User: The target is a bacterial DUF924 domain-containing protein.

Target sequence: MSLSPPDVLGFWFGDDATVFRPRWFQRDDAFDEAIRARFGAAVDPAREGALDGWAETPEGGLALMILLDQFPRNLFRSTPRAFASDAHARATARQVVLERRHDLALHPVQRSFLYLPFEHSEAMTDQELSVALFEGLRDHAPSRQPGGVIDYAWRHRAVIRRFGRFPHRNAALGRADTAAEAAYLAQPGAGF

Starting minibinder: LKEILESNDFKDKLNKVSADYAKENRGLELLGAAVDTSGEDPIIIVAANKDGEPMFLQIGSELTIKVASQGGSKEALEEMLEKAFEEYEEEEAQ

The two are predicted to dock like this:
């Protein structure tokens, strides 16, 4: 494996890591294929801990988090494999955020990716961490706008508070909807 | 009180106090703070890290304190909240 943190960060953030890029959160088959071609072979090794040494620095931790939390979602859409690295991503986020405060060395756009593993967790305590951490981005005006990263953190928390899990993942995970979840999923905008 | 807790200015002060505290390494590190205004009464969520373990303080609109942590420094968290109120009031008076 000759992959390095700059390879991942250069791909994900381009030439300006302070800029939000809508493609991060849109279905884009060409973007997904570029991820697969360049980084696909690293996803399972990262999940299994082979790249954990990257967490020693803020930039390395950010690159590792993208490999653990973001790339599987692009590569394995609508399957359980999209979420298979989430537990490792949360453990890494606890290390780089809670123990080392690497998040404080990064721009708010970059910091948000270190917090996403908590936002993606179905544990209520992780959701409380998520909103508390994301609210620390309020001095970054795009983050505090409706539809910004702070707003989405609160939307995720509300779903976990209500259902204890993300109902929009039920199909991918082979989980049966409850009646309440089916009603929720029938509403426009369910699933974010 | 509820109006203050819902304001962006207070939320900004609360998070600024938490960021300053994160730099001091006091054995109880304030990770961040949020105000949940989605319900009838606001709830303040303060997240802290003590020796690698997260802990939480949740405060309702009538200042009812709920501590979700083991052995946390509840007084330090309450002091941070009080300081945020003081800084908010001082800035508003200017």
């Amino acid at each position: 494996m000759s992959l390095s943190p700059p390879d991942v960060l250069g791909f994900w953030f381009g030439d300006d890591a302070t800029v939000f890029r809508p493609r991060w959160f849109q279905r884009d088959d060409a973007f997904d294929e570029a991820i697969r071609a360049r980084f696909g072979a690293a996803v399972d090794p990262a999940r299994e801990g082979a790249l954990d040494g990257w967490a020693e620095t803020p930039e390395g931790g950010l690159a590792l988090m993208i490999l653990l939390d973001q790339f599987p979602r692009n590569l394995f859409r609508s399957t359980p494999r999209a979420f298979a690295s989430d537990a490792h991503a949360r453990a890494t986020a606890r290390q780089v955020v809670l123990e080392r405060r690497h998040d404080l060395a990064l721009h708010p756009v970059q910091r948000s990716f270190l917090y996403l593993p908590f936002e993606h967790s179905e544990a209520m305590t992780d959701q409380e961490l998520s909103v508390a951490l994301f609210e620390g981005l309020r001095d970054h005006a795009p983050s505090r706008q409706p539809g910004g990263v702070i707003d989405y953190a609160w939307r995720h928390r509300a779903v976990i508070r209500r259902f204890g899990r993300f109902p929009h993942r039920n199909a991918a995970l082979g989980r049966a909807d409850t009646a309440a979840e089916a009603a929720y999923l029938a509403q426009p905008g369910a699933g974010f | 009180l509820k109006e203050i807790l819902e304001s962006n200015d207070f939320k900004d002060k609360l998070n600024k106090v938490s960021a300053d505290y994160a730099k001091e390494n006091r054995g109880l590190e304030l990770l961040g703070a949020a105000v949940d205004t989605s319900g009838e009464d606001p709830i303040i969520i303060v997240a802290a890290n003590k020796d690698g373990e997260p802990m939480f303080l949740q405060i309702g609109s009538e200042l009812t304190i709920k501590v979700a942590s083991q052995g946390g420094s509840k007084e330090a968290l309450e002091e941070m909240l009080e300081k945020a109120f003081e800084e908010y009031e001082e800035e508003e008076a200017q």

Reply: All structures and outcomes here are computed predictions, and none has been checked by experiment.

User: The first round makes N15Q/D36R in the binder. N15 rests against target G136, while D36 lies on target W154 and forms salt bridges with target R157 and R161. Does this compromise binding relative to the start?

Reply: No, it's a large predicted improvement, and this design becomes the template for further mutations. Q15 hydrogen-bonds to the backbone of target E135. R36 stays on W154 but loses the salt bridges, while binder I43 now meets target W154 and R157, and binder L31 trades target R101 for L133. The new contacts may outweigh the lost ones, though neither mutation can be credited alone.

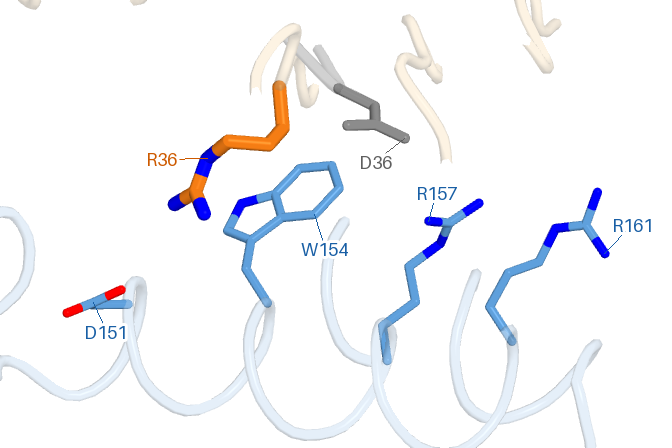
D36R beside target D151, W154, R157 and R161, with the old side chain gray, the new one orange and target residues blue. In every panel, a dashed line is a polar contact in that particular model; the text counts only contacts that most of the models share.

User: Binder loop residue E40 has no stable contact, and G52 only grazes target L98 and E99. Does binding survive E40A/G52A intact?

Reply: No, predicted binding weakens sharply, and the template stays. No reliable bound structure emerges. Perhaps the loop needs glycine's small size or backbone freedom at position 52.

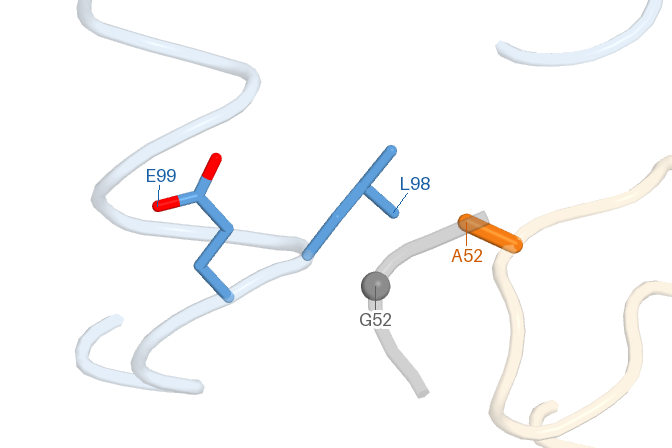
G52A overlaid on the template's pose, near target L98 and E99.

User: Binder N8 hydrogen-bonds to target R138, and L31 nestles against target L98 and L133. Would N8A/L31Y help or hurt the interaction?

Reply: Hurt, and badly, according to the prediction. The binder can no longer be placed with confidence. Alanine cannot make that hydrogen bond, and tyrosine may be too bulky for the leucine patch.

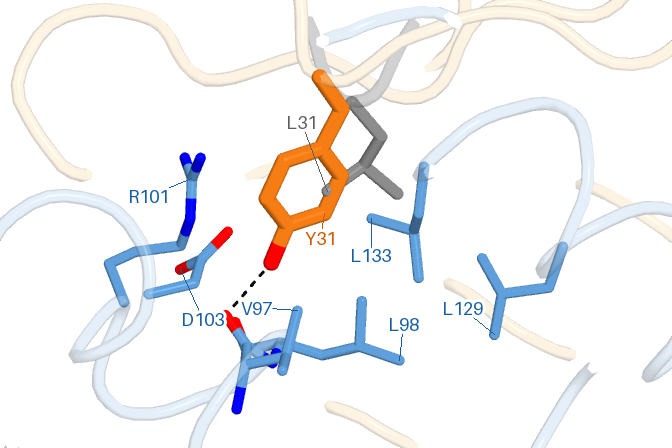
L31Y among target L98, R101, L129 and L133.

User: Binder G32, in the first strand, brushes target A132, and G52 skims target L98 and E99. After G32Y/G52S, how well does this binder bind?

Reply: Probably far less well, with no convincing complex predicted. Both mutations add side chains close to the target, where there may be little room, but their effects cannot be separated.

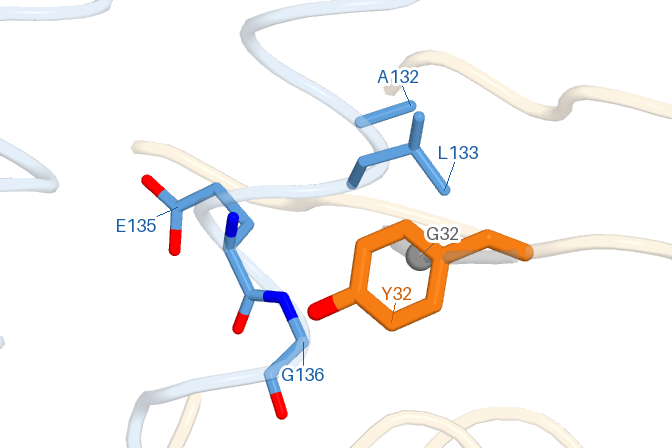
G32Y beside target A132, L133, E135 and G136.

User: Binder D12 forms a salt bridge with target R138, and E29 lies against target R101, pairing with its charge. Which way does D12Y/E29M shift affinity?

Reply: Downward; predicted affinity drops steeply, and the binding mode becomes uncertain. Neither replacement can form a salt bridge with arginine. Losing the R101 pairing could be responsible, as could tyrosine's bulk at position 12.

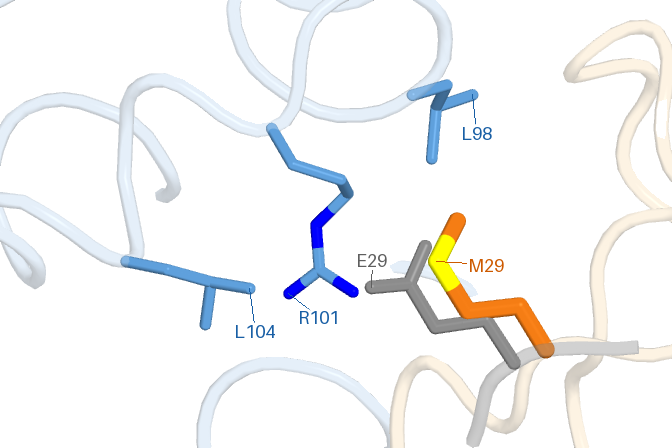
E29M near target L98, R101 and L104.

User: The template still pairs D12 with target R138, and its R36 leans on target W154. Quick sanity check on D12I/R36D: gain, loss, or wash?

Reply: A large predicted gain, making this the new template. I12 packs against R138, presumably along the arginine's hydrocarbon stretch, so a charge at position 12 appears dispensable. D36 keeps W154 and recovers the salt bridges to target R157 and R161, while binder N8 picks up target R144. Either the nonpolar packing or the restored charge pairing could drive the gain.

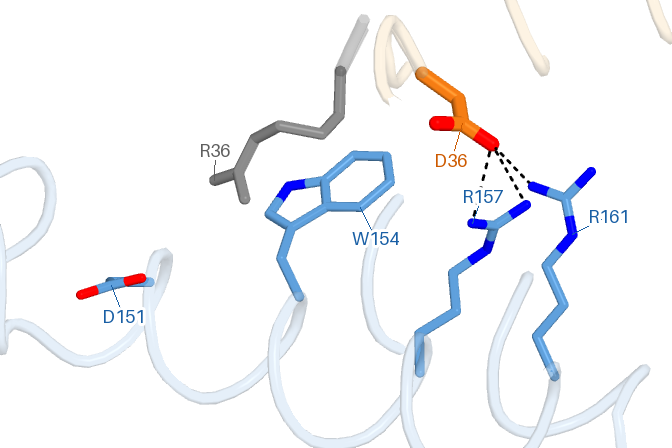
R36D beside target D151, W154, R157 and R161.

User: Binder A33 lightly contacts target A132 and E135, and D36 engages target W154, R157 and R161. Does A33I/D36Q compromise binding relative to the template?

Reply: Yes, modelled binding is weaker. I33 adds no real contact, and Q36 keeps W154 without the salt bridges, although binder D41 now pairs with R161. The missing charge at 36 is a plausible cost in this template, but the first round improved without it, so I33 may share the blame.

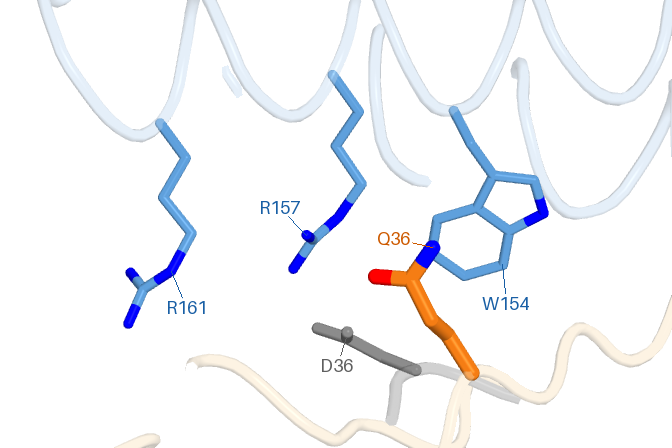
D36Q facing target W154, R157 and R161.

User: Binder E29 pairs with target R101, and L31 sits on target L98 and L133. Does binding survive E29D/L31I intact?

Reply: No, it is predicted to weaken greatly. D29 has no lasting target contact, whereas I31 keeps both leucines and adds target L129. That suggests aspartate has the charge but lacks the reach for R101, though isoleucine's branching might also matter.

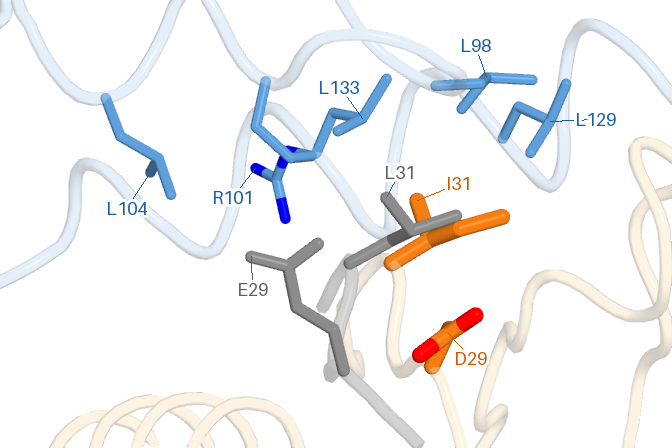
E29D/L31I with target L98, R101, L129 and L133.

User: Binder A48, in the second strand, makes no consistent contact, and Q58, in the third, just reaches target E128. Would A48L/Q58H help or hurt?

Reply: Help, by the prediction, and both mutations enter the template. H58 lies against E128 and hydrogen-bonds to it, plausibly because its ring offers a donor to the carboxylate. L48 still doesn't engage the target, so any contribution from it is probably indirect.

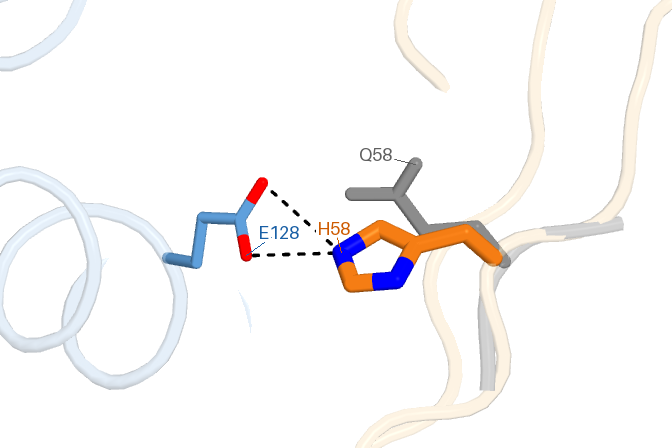
Q58H next to target E128.

User: Binder I4, in the first helix, has no regular target partner, while I12 rests on target R138. After I4L/I12L, how well does it bind?

Reply: About as well as before in the prediction, so the template is unchanged. L4 remains uninvolved, and L12 touches target R138 and D139. Binder Q15 regains a hydrogen bond to the backbone of target E135, while H58 loses its packing against target E128. Position 12 seems to accept either aliphatic side chain.

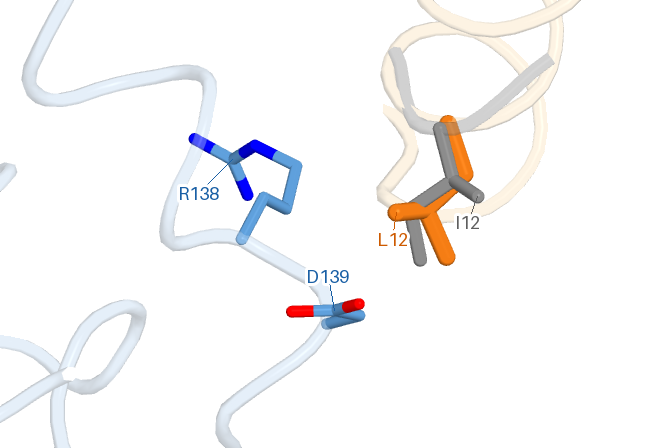
I12L beside target R138 and D139.

User: Binder D36 contacts target W154, R157 and R161, and H58 hydrogen-bonds to target E128. Predict the direction in which D36L/H58K shifts affinity.

Reply: Downward; expected affinity falls a long way, and no trustworthy pose is found. Leucine puts a nonpolar group beside the arginines, and flexible lysine, despite its complementary charge, may not reproduce histidine's fit against E128.

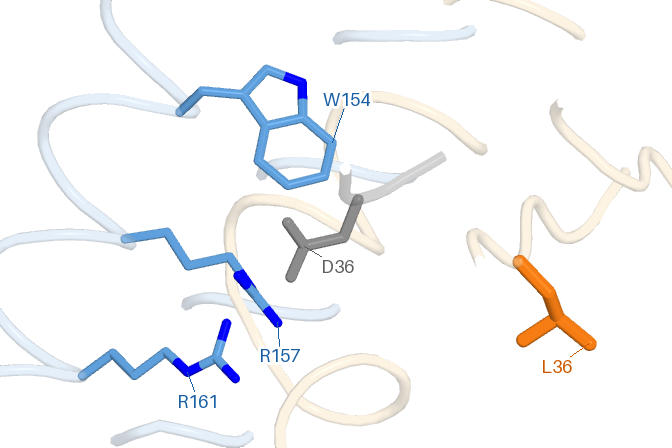
D36L overlaid on the template's pose, near target W154, R157 and R161.

User: Binder A47 grazes target A132, and F56 covers target E128 and L129. Quick check on A47R/F56N: gain, loss, or wash?

Reply: A predicted loss. R47 forms a salt bridge with E128 and presses on A132, but N56 falls out of contact and binder H58 loses its hydrogen bond. The new charge pair apparently cannot make up for that bond and the aromatic packing.

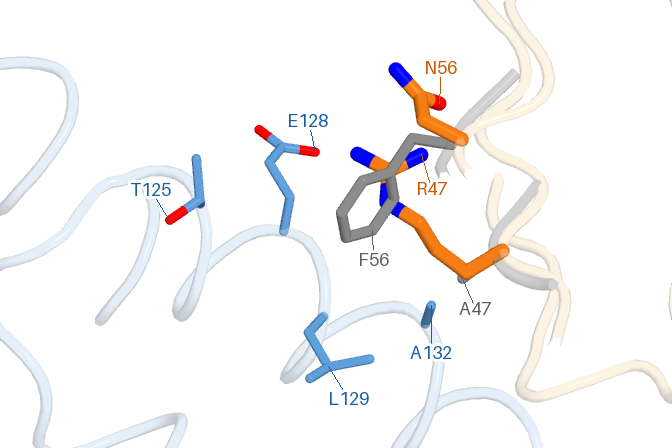
A47R/F56N with target T125, E128, L129 and A132.

User: In the template, E29 pairs with target R101, and F56 lies over target E128 and L129. Does E29R/F56G compromise binding?

Reply: Yes, computed binding suffers severely. Neither new residue holds a target contact, and binder L31 leaves target L133 and engages R101. Arginine at 29 probably repels R101, while glycine offers nothing to replace the phenyl ring.

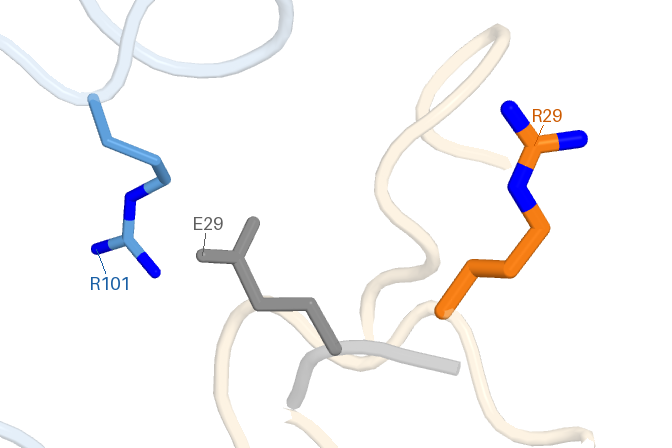
E29R near target R101.

User: Binder L31 contacts target L98 and L133, and I45 sits at the fringe of target E128 and R157. Does binding survive L31Q/I45P intact?

Reply: No, it is expected to be far weaker, with no dependable bound arrangement. Glutamine brings a polar group to a nonpolar patch, and proline, lacking a backbone NH, may disrupt the second strand. Either could be enough.

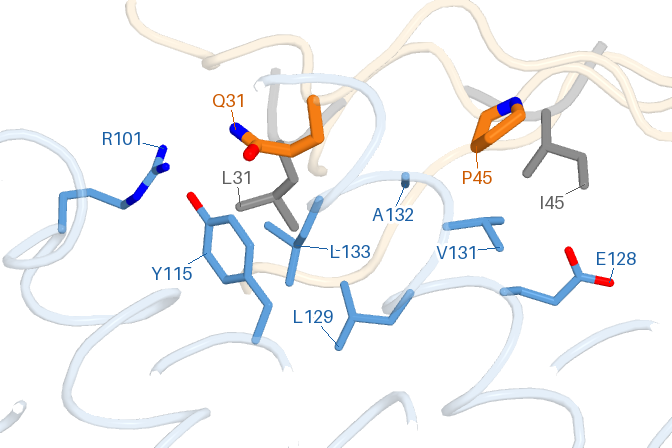
L31Q/I45P among target R101, E128, L129, V131, A132 and L133.

User: Binder Q15 makes only glancing contact with target E135 and G136, while H58 packs against and hydrogen-bonds to target E128. Would Q15R/H58Y help or hurt?

Reply: Hurt, the prediction says, so the template stands. R15 meets G136 and forms a salt bridge with target D139. Y58 still touches E128 but without the hydrogen bond, and binder P54 loses target L129. The larger ring may fit poorly enough to outweigh the added salt bridge.

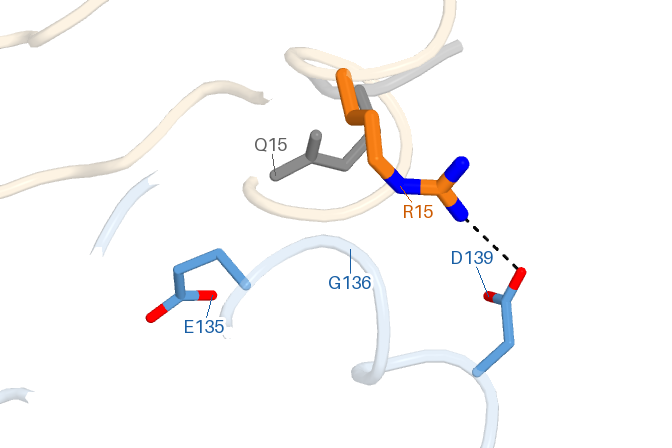
Q15R beside target E135, G136 and D139.

User: Which design comes out best overall?

Reply: The template from the ninth round, predicted to bind far better than the start, with a confidently modelled interface. It carries D12I/N15Q/A48L/Q58H, and position 36 is back to its original aspartate.

Final sequence: LKEILESNDFKIKLQKVSADYAKENRGLELLGAAVDTSGEDPIIIVALNKDGEPMFLHIGSELTIKVASQGGSKEALEEMLEKAFEEYEEEEAQ

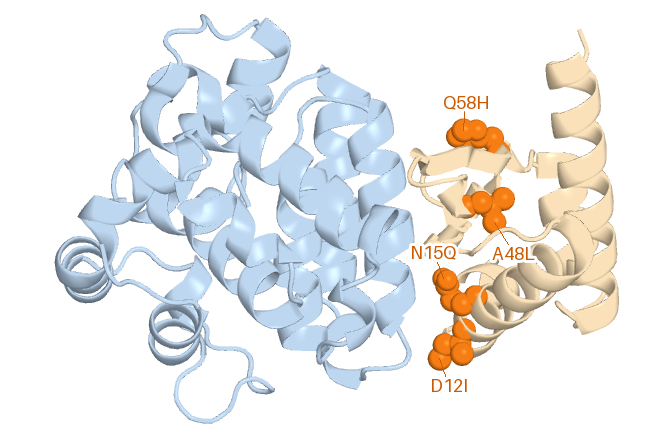
The whole final complex, with the target pale blue, the binder pale orange and side chains that differ from the start as orange spheres.

User: What does this target want from a binder?

Reply: The predictions favor nonpolar packing flanked by well-placed polar partners. On the binder, that means L31 against target L98 and L133, P54 against target L98 and L129, aromatic F56 over target E128 and L129, and small A34 against target V131 and W154.

Around these, they favor a glutamate at 29 to reach target R101, an aspartate at 36 facing target R157 and R161, and a histidine at 58 bonding to target E128. Arginine at 36 also appears in an improved design, so that preference may depend on context. Target R138 is served by a hydrogen bond from binder N8 and by isoleucine or leucine at 12.

They disfavor shortening, neutralizing or reversing the charge of binder E29, putting bulky or polar residues at 31, removing the ring at 56, enlarging G32 or G52, and placing proline in a strand. A new salt bridge does not appear to rescue a design that gives up established contacts. Because the mutations all come in pairs, each single-position preference remains an inference.